# A nanobody against S-adenosylmethionine tRNA ribosyltransferase, mutation by mutation

The target is S-adenosylmethionine tRNA ribosyltransferase, from the Bacteroidota/Chlorobiota group; the sequence shown may be one domain of it.

Target sequence: MDISSTILSTAAKRGPDKSTCPSEIARMLFPNDWRKHMKAVLDTAIELHRQGKVVITQKGIPVDVDHIKGPVRIKIRE

Starting design, a nanobody numbered sequentially along the chain: QVQLQESGGGLVQPGGSLRLSCAASGTDFGLDYVGWYRQAPGKERELVASITGEGGIKYAESVEGRFTISRDNVKNTLYLQMNSLKPEDTAMYYCRDYVFDSWGQGTQVTVSS

Folding the sequences together gives this model.
């Protein structure tokens, strides 16, 4: 299962009122070296956001995906 | 990719019941986030009910208490039990998979005397 599918399935199972995060996805897919994959996971989440499939938030507020600073959450879009 | 096929629609009298089914087929996922929508002639498509993999359920206010969404993950099938049907429930009913942003072709429900 690839990064994109894992983000979507995890976020979808939780529903639009809950969330996941990039580190959770990275640890699911790359348990031995998940830190090396954090950028790839975040980049994939940004691409899914641009496709209209997820919302990326900080403290419940949608972020500007071009200026992300700090940890984010990922939610399925309704 | 997922393919969705609705069934179970038909003509029914007010106060009657119908059970809609949406069979999902395709490659990789179960029904992680799915729902039923409807569209009456001259109206916008509206959400009827949705269900998530963790069991979160939402209903449109107009159907709450009368309709029940459920799914069978073994059969990859989404259901909508519709009781106490009213003429305003007349619409084409569609199932949707939010992961693939996929829609079925629809099944017609007509509630008329």
């Amino acid at each position: 299962m690839d990064i994109s599918s894992t983000i979507l399935s995890t976020a979808a199972k939780r529903g639009p009122d809950k969330s996941t995060c990039p580190s959770e996805i990275a640890r699911m897919l790359f348990p031995n070296d998940w830190r090396k994959h954090m950028k790839a996971v975040l980049d994939t989440a940004i691409e899914l956001h641009r496709q209209g499939k997820v919302v990326i938030t900080q403290k419940g507020i949608p972020v500007d995906v071009d200026h992300i600073k700090g940890p984010v959450r990922i939610k399925i879009r309704e | 990719q997922v393919q969705l096929q609705e069934s179970g629609g038909g003509l029914v009298q007010p106060g009657g019941s119908l059970r809609l089914s949406c069979a999902a087929s395709g490659t990789d996922f179960g029904l992680d986030y799915v729902g039923w929508y409807r569209q009456a002639p001259g109206k916008e498509r509206e959400l009827v009910a949705s269900i998530t993999g963790e069991g979160g359920i939402k209903y449109a206010e107009s159907v709450e208490g009368r309709f029940t969404i459920s799914r069978d993950n073994v059969k990859n099938t989404l259901y909508l039990q519709m009781n106490s049907l009213k003429p305003e429930d007349t619409a084409m009913y569609y199932c949707r998979d939010y992961v693939f942003d996929s829609w079925g072709q629809g099944t017609q429900v007509t509630v008329s005397s």

Nothing here was measured: the structures are computed, and each change in binding reflects how a structure prediction model scored that variant's interface.

## Beside Gly15 and Pro16 of the target

The first variant carried a single mutation in CDR1, Tyr33→Met. In the starting design, Tyr33 lay against the target's Ala12, Pro16 and Ile76. The variant ranked far lower than the starting design, which therefore stayed the best design so far. The model no longer settled on a confident placement for the nanobody, so there were no new contacts to read. Met is also nonpolar, but it has no aromatic ring, and that flat surface was probably what Ala12, Pro16 and Ile76 needed.

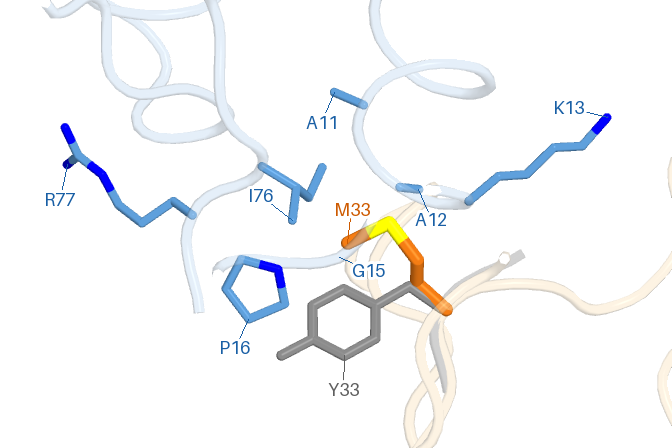
Tyr33→Met laid onto the earlier design's pose, with the old side chain in gray, the new one in orange and target residues including Ala12, Pro16 and Ile76 in blue. These views use one predicted model apiece and draw its polar contacts as dashes; the text goes by what most predictions agree on, which may be fewer bonds.

The next variant paired Thr52→Arg in CDR2 with Val99→Gln in CDR3. Thr52 had rested on the target's Gly15, and Val99 on its Leu8. Together the two mutations were predicted to be very harmful, and the starting design was kept. No reliable pose came back. The contacts do not explain the loss, nor do they show which mutation was responsible.

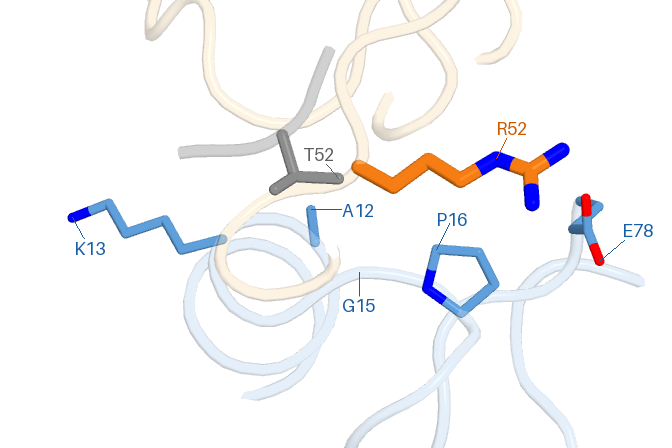
Thr52→Arg laid onto the earlier design's pose, near the target's Gly15, Pro16 and Glu78.

## From Leu8 of the target across to Glu78

Three mutations came together in the following variant: Phe29→Tyr and Asp32→Leu in CDR1, and Val99→Gln in CDR3. Phe29 had touched the target's Ser5 and Ser9. Asp32 had hydrogen-bonded to Ser9 and lain against Ala12 and Lys13, while Val99 covered Leu8. Predicted affinity rose, and all three mutations were carried forward. Tyr29 now met the target's Met1, Leu32 covered Ser9, Ala12 and Lys13, and Gln99 reached Ala12 as well as Leu8. The longer Gln99 side chain may have contributed by spanning more of the helix, but the mutations were not tested apart.

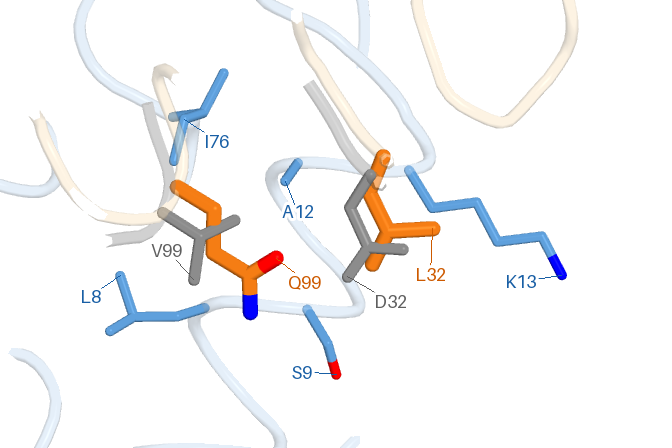
Asp32→Leu and Val99→Gln beside the target's Leu8, Ser9, Ala12 and Lys13.

Lys58→Trp, in CDR2, was then tried alone. Lys58 had formed salt bridges with two acidic target residues, Asp17 and Glu78. The variant ranked far lower, so the best design so far kept its Lys. The model lost its confident pose. Trp is large and uncharged, so it could not replace the positive charge facing those acids, which is the likeliest reason.

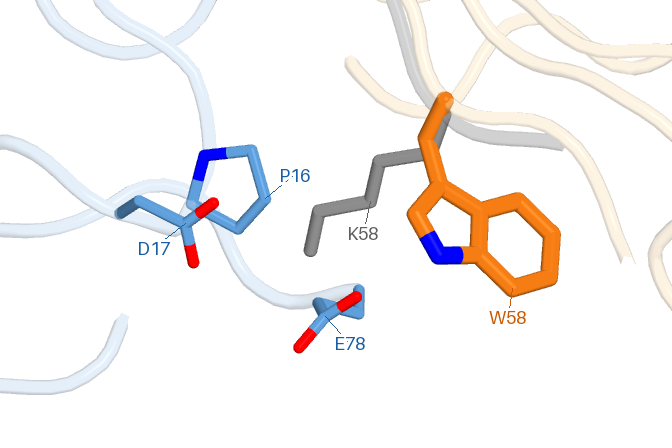
Lys58→Trp laid onto the earlier design's pose, near the target's Pro16, Asp17 and Glu78.

The variant after that combined Leu32→Asn in CDR1 with Thr52→Arg in CDR2. Leu32 had covered the target's Ser9, Ala12 and Lys13; Thr52 had touched Gly15. This pair ranked higher and became the best design so far. Asn32 kept to Ala12 and Lys13, while Arg52 lay on Pro16 and formed salt bridges with Asp17 and Glu78. Tyr29 returned to Ser5 and Ser9, and Glu54 gained contact with Lys18. There were losses too: Lys58 gave up its salt bridge with Asp17, and Gly53 its backbone pairing with Lys13. Arg52 may thus have partly taken over a charge pairing that Lys58 already supplied, and the contacts do not show which mutation helped.

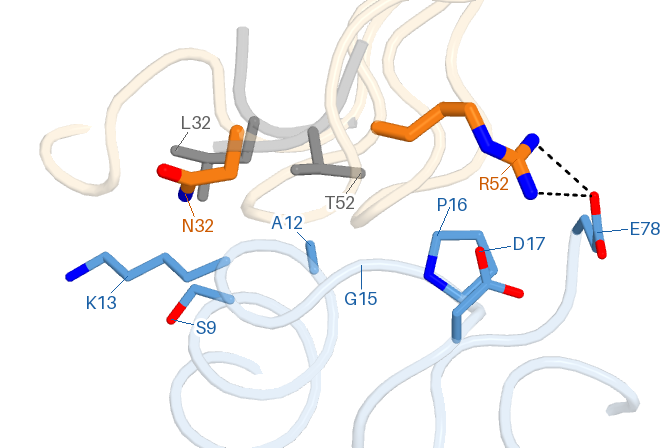
Leu32→Asn and Thr52→Arg beside the target's Ala12, Lys13, Pro16, Asp17 and Glu78.

## Along the target's first helix

Another variant changed all three loops: Asn32→Phe in CDR1, Glu54→Gln in CDR2 and Arg96→Ile in CDR3. Asn32 lay against the target's Ala12 and Lys13. Glu54 formed salt bridges with Arg14 and Lys18 and paired with Lys13 through the backbone, whereas Arg96 only grazed Glu78. The combination was predicted to be very harmful and was not kept. The pose became unreliable. Gln has no charge and could not keep Glu54's salt bridges, a plausible part of the loss, though the other mutations may share in it.

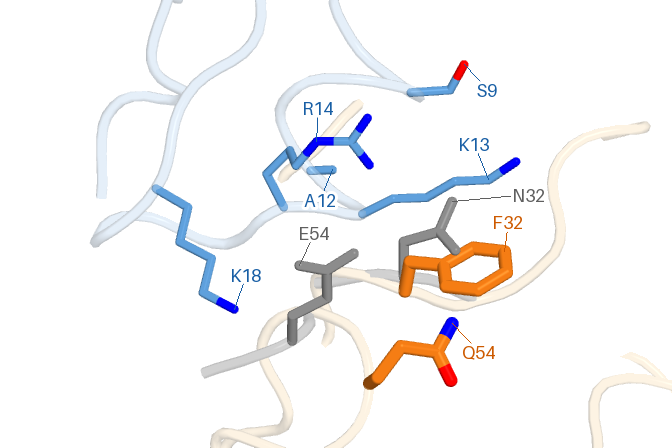
Asn32→Phe and Glu54→Gln laid onto the earlier design's pose, near the target's Ala12, Lys13, Arg14 and Lys18.

Next came Tyr33→Ile in CDR1 with Gln99→Thr and Phe100→Leu in CDR3. Tyr33 was in contact with the target's Ala12, Pro16, Ile76 and Glu78, Gln99 with Ser9 and Ala12, and Phe100 only lightly with Ser5 and Leu8. Predicted affinity fell steeply, leaving the best design so far unchanged. The model found no dependable arrangement for this variant. Loss of the aromatic ring at Tyr33 probably mattered, as it seemed to with Met, but the trio cannot be separated.

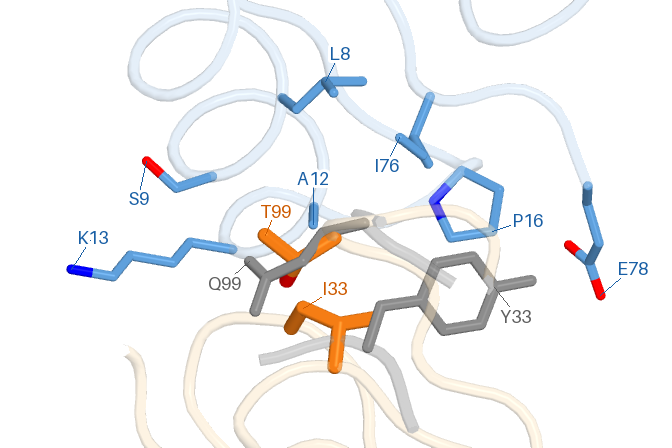
Tyr33→Ile and Gln99→Thr beside the target's Ser9, Ala12, Pro16 and Ile76.

Tyr29→Phe, again in CDR1, was a single mutation that removed only a hydroxyl group. Tyr29 had been resting on the target's Ser5 and Ser9. Small as the change was, the variant ranked far lower and was set aside. Confidence in the pose disappeared. The contacts do not explain this: Tyr29 had no hydrogen bond to the target to lose, and the starting design had carried Phe at the same position.

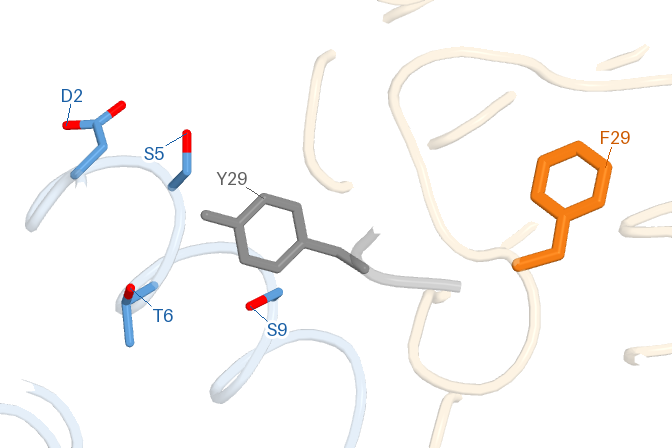
Tyr29→Phe laid onto the earlier design's pose, near the target's Ser5 and Ser9.

## Tyr33 and the CDR2 turn

Tyr33→Met was tested again, this time in the improved background. Here Tyr33 touched the target's Glu78 as well as Ala12, Pro16 and Ile76. Once more the mutation was predicted to be very harmful, and Tyr33 stayed. As before, no trustworthy pose emerged. The repeat supports the earlier inference that a flexible nonpolar chain does not replace the aromatic ring.

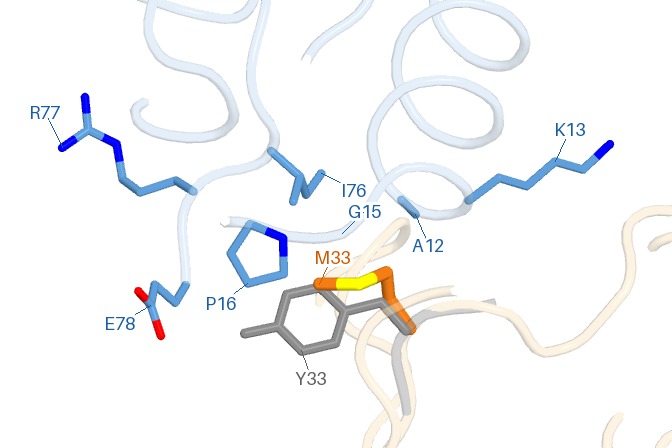
Tyr33→Met in the later background, laid onto the earlier design's pose, near the target's Ala12, Pro16, Ile76 and Glu78.

A lone CDR2 mutation followed, Gly53→Glu. Gly53 sat close to the target's Ala12, Lys13 and Gly15, in only light contact. The variant ranked far lower, and Gly53 was retained. The nanobody shifted: Glu53 grazed Lys13, while Tyr33 and Ser50 formed hydrogen bonds with Glu78 and Leu47 also moved against it. In exchange, Tyr29 lost Ser5 and Ser9, and Asn32 lost Ala12. Glu probably needed more room than Gly had occupied, and being near the oppositely charged Lys13 did not make up for it.

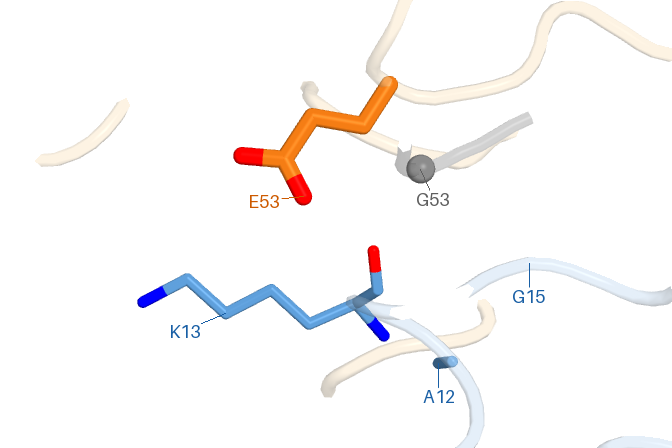
Gly53→Glu beside the target's Ala12, Lys13 and Gly15.

Tyr33→Ile then returned, now with Phe100→Trp in CDR3. Tyr33 still covered the target's Ala12, Pro16, Ile76 and Glu78, and Phe100 had only slight contact with Ser5 and Leu8. Predicted affinity dropped a long way, so neither mutation was kept. The pose could not be trusted. Ile33 again lacked an aromatic ring, the likelier cause given the other results at this position, although Trp100 was never tested alone.

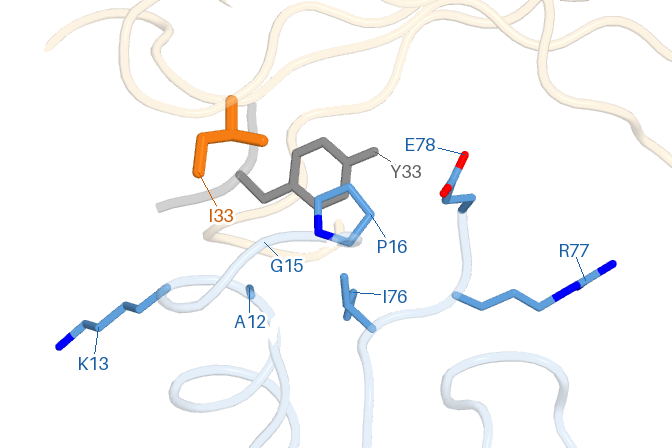
Tyr33→Ile beside the target's Ala12, Pro16, Ile76 and Glu78.

In CDR2, Arg52→Gly was made alone. Arg52 had lain on the target's Pro16 and held salt bridges with Asp17 and Glu78, all of which Gly would give up. The variant ranked higher, and Gly52 entered the best design so far. The nanobody shifted slightly in character as well as position: Gly52 made only passing contact with the loop, but Asn32 gained a hydrogen bond to the backbone of Ser9, Tyr33 reached Gly15, and the backbone of Gly53 paired with that of Ala12. Tyr29 lost Ser5 and Ser9, and Glu54 lost Lys18. Removing the bulky side chain probably let the neighboring residues fit better, which outweighed the lost salt bridges.

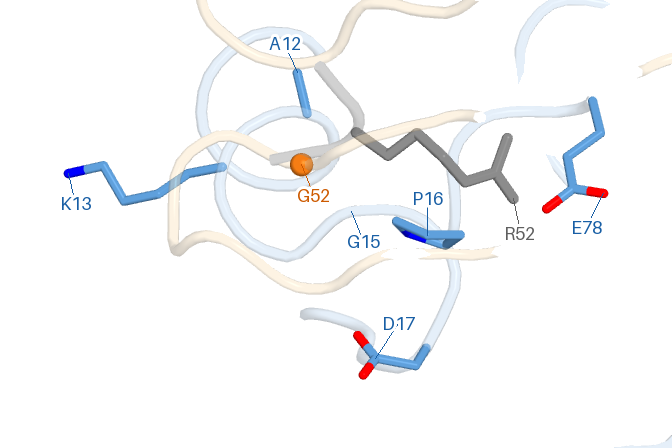
Arg52→Gly beside the target's Gly15, Pro16, Asp17 and Glu78.

## CDR3 over Leu8, CDR2 over the loop

Gln99→Phe was a single change in CDR3. Gln99 had been in contact with the target's Leu8, Ser9 and Ala12. It was predicted to be very harmful, and Gln99 remained. The model gave no convincing pose. Phe's rigid bulk is the probable problem; being nonpolar is not enough to explain it, since the starting design had Val there.

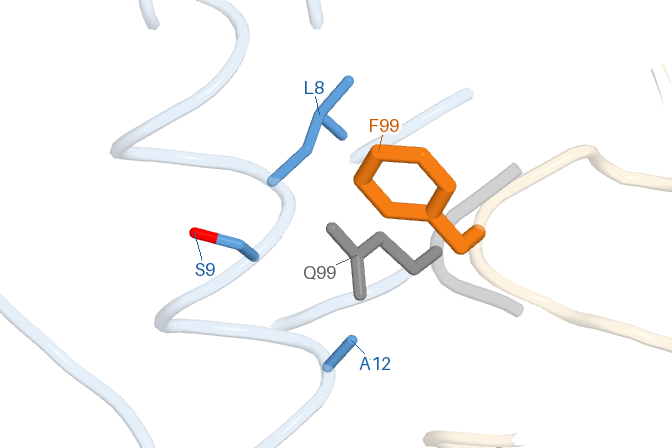
Gln99→Phe beside the target's Leu8, Ser9 and Ala12.

The next variant joined Asn32→Leu in CDR1 to Gly52→Tyr and Glu54→Asp in CDR2. Asn32 hydrogen-bonded to the backbone of the target's Ser9 and Lys13 and lay against Ala12. Gly52 skimmed the Ala12 to Pro16 stretch, and Glu54 held Arg14 by a salt bridge and Lys13 through the backbone. The three together ranked far lower, and none was carried forward. No firm pose was found. Leu cannot make Asn32's side-chain hydrogen bonds, one likely cost among several that cannot be told apart.

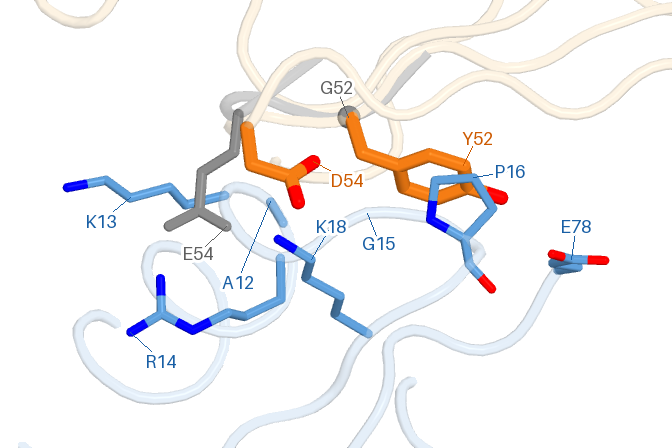
Gly52→Tyr and Glu54→Asp laid onto the earlier design's pose, near the target's Lys13, Arg14, Gly15 and Pro16.

Gly52→Ala and Ile57→Met in CDR2 were then combined with Tyr98→Val in CDR3. Gly52 had its passing contacts with the target's Ala12 to Pro16 stretch, Ile57 brushed Pro16, and Tyr98 lay on Ile76. Predicted affinity fell far below that of the best design so far, which was kept. Ala52 and Val98 touched the target only lightly, and Met57 had no steady contact. Elsewhere, Asn32 lost its hydrogen bond to Ser9, Tyr33 lost Gly15, and Gly53 lost its pairing with Ala12. Val98, smaller and without a ring, may have covered Ile76 less well, but no single mutation can be blamed.

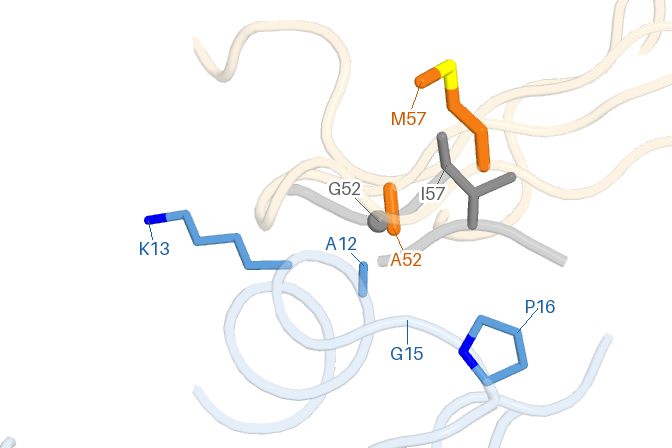
Gly52→Ala and Ile57→Met beside the target's Ala12, Lys13, Gly15 and Pro16.

## CDR1 and CDR2 around Lys13

Tyr33→Asp in CDR1 was paired with Gly53→Leu in CDR2. Tyr33 had covered the target's Ala12, Gly15, Pro16 and Ile76, and Gly53 had paired with Ala12 and Lys13 through the backbone. The variant ranked far lower and was dropped. The nanobody was placed on a different part of the target, where Asp33 formed a salt bridge with Arg27 but sat near the like-charged Glu24, and Leu53 lay among Thr20, Cys21, Glu24 and Arg73. Asp, small and charged, was a poor substitute for an aromatic ring on a largely nonpolar patch, which may be why the original site was lost.

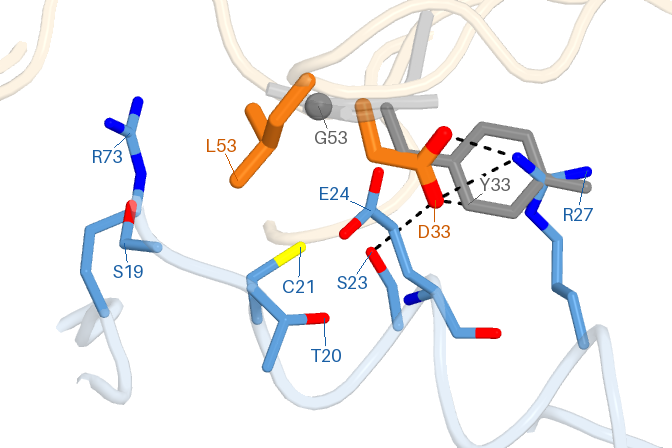
Tyr33→Asp and Gly53→Leu in the new pose, with the old binder laid onto it, near the target's Thr20, Ser23, Glu24 and Arg27.

Glu54→Asp was next tested by itself. Glu54 had its salt bridge with the target's Arg14, contact with Lys13 and a backbone pairing there. Although the negative charge was kept, the mutation was predicted to be very harmful, and Glu54 stayed. The nanobody again moved to another site, where Asp54 met Leu29 and Phe30 and lay close to the target's own Asp33, a like charge. Asp is shorter than Glu, so it probably could not reach Arg14 as well.

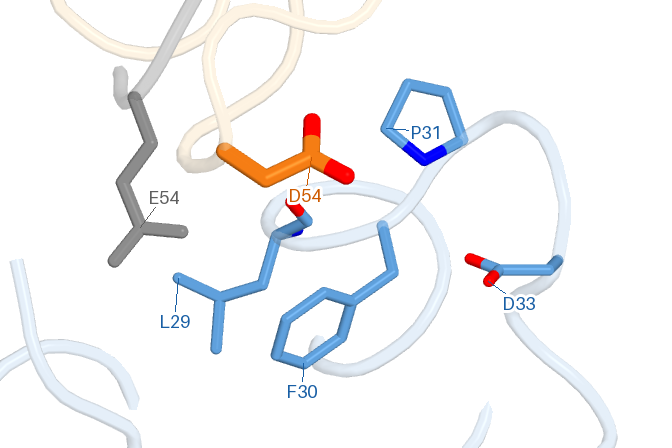
Glu54→Asp in the new pose, with the old binder laid onto it, near the target's Leu29, Phe30 and Asp33.

Asn32→Ile in CDR1 and Gln99→Leu in CDR3 formed another pair. Asn32 had its hydrogen bonds to the backbone of the target's Ser9 and Lys13, while Gln99 spanned Leu8, Ser9 and Ala12. This variant ranked plainly lower, though not drastically so, and the best design so far stood. Ile32 still covered Ala12 and Lys13 but without the hydrogen bonds; Leu99 kept only Leu8, and Tyr98 gained contact with Glu78. The loss of Asn32's polar side chain is a reasonable explanation, shared to an unknown degree with Leu99.

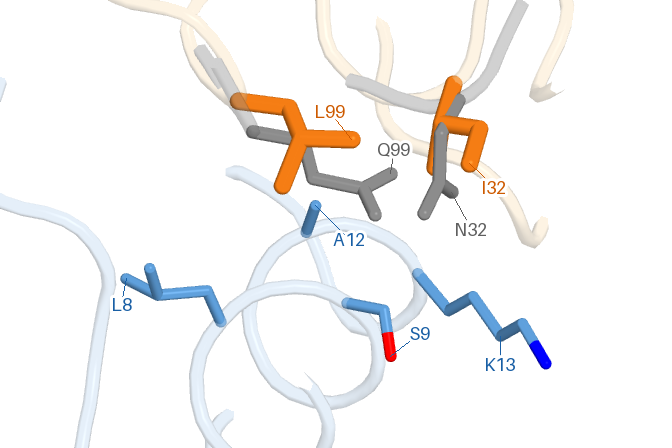
Asn32→Ile and Gln99→Leu beside the target's Leu8, Ser9, Ala12 and Lys13.

Tyr33→Asn in CDR1 was combined with Ser50→Met and Gly52→Met in CDR2. Tyr33 lay on the target's Ala12, Gly15, Pro16 and Ile76; Ser50 and Gly52 had only slight contact with the loop around Pro16. Predicted affinity fell heavily, and the best design so far was left as it was. The pose was not dependable. Asn33 lacked the aromatic ring, a probable cause, but the added bulk in CDR2 may also have mattered.

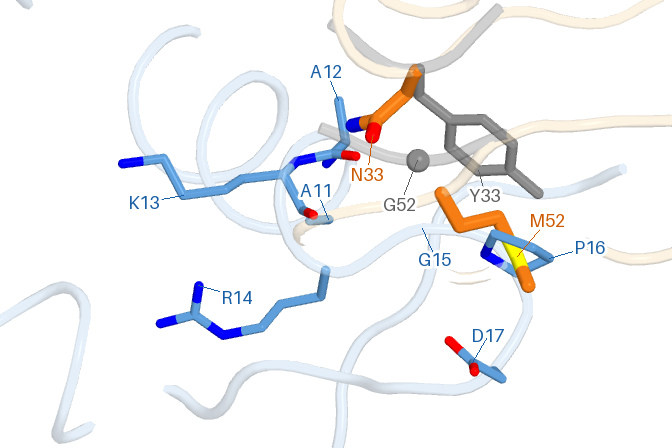
Tyr33→Asn and Gly52→Met laid onto the earlier design's pose, near the target's Ala12, Gly15 and Pro16.

## What this target wants from a binder

The overall best was the Arg52→Gly variant, predicted to bind far better than the starting design. It differs from the start by Phe29→Tyr, Asp32→Asn, Thr52→Gly and Val99→Gln.

Final design: QVQLQESGGGLVQPGGSLRLSCAASGTDYGLNYVGWYRQAPGKERELVASIGGEGGIKYAESVEGRFTISRDNVKNTLYLQMNSLKPEDTAMYYCRDYQFDSWGQGTQVTVSS

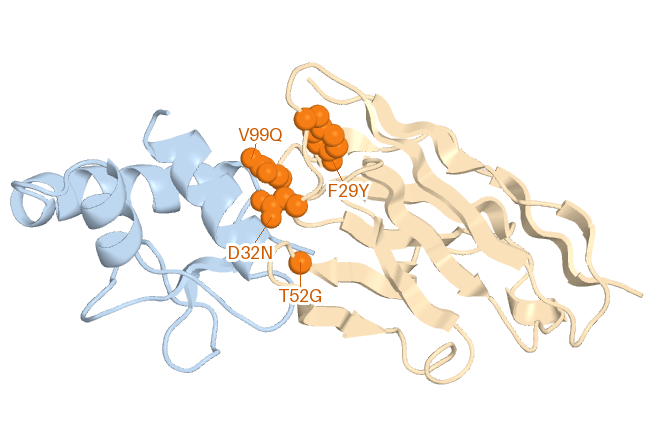
The whole final complex, with the target in pale blue, the binder in pale orange and the side chains that differ from the start as orange spheres.

The predictions favor a binder that covers the target's helix from Leu8 to Arg14, the loop at Gly15 and Pro16, and the strand end at Ile76 to Glu78. Tyr33 is the clearest anchor: Met failed alone in two backgrounds, and Ile, Asp and Asn failed in combinations. An aromatic side chain appears to be needed there.

Charge and length both seem to matter around it. Glu54 suits Arg14 and Lys13, and even the shorter Asp was harmful alone. Lys58 suits acidic Glu78, and Trp was not tolerated in its place.

The predictions favor Gly at 52 and 53. Gly52 outranked Arg52 in a direct comparison, despite the lost salt bridges, and Glu53 was harmful alone. Larger residues at 52 also failed, but only alongside other mutations.

On the helix, Asn32 offers hydrogen bonds that Leu and Ile cannot, though its benefit was never isolated. Gln99 suits the Leu8 to Ala12 stretch; Phe was harmful there, while the evidence against Leu and Thr comes from combinations. Tyr98 on Ile76 is worth keeping, with similar doubt about Val. Tyr29 is best left alone in this background, although the contacts do not say why.

What to avoid, then, is losing the ring at 33, altering the charge or reach at 54, removing the positive charge at 58, or adding bulk to the CDR2 turn for the sake of one more salt bridge.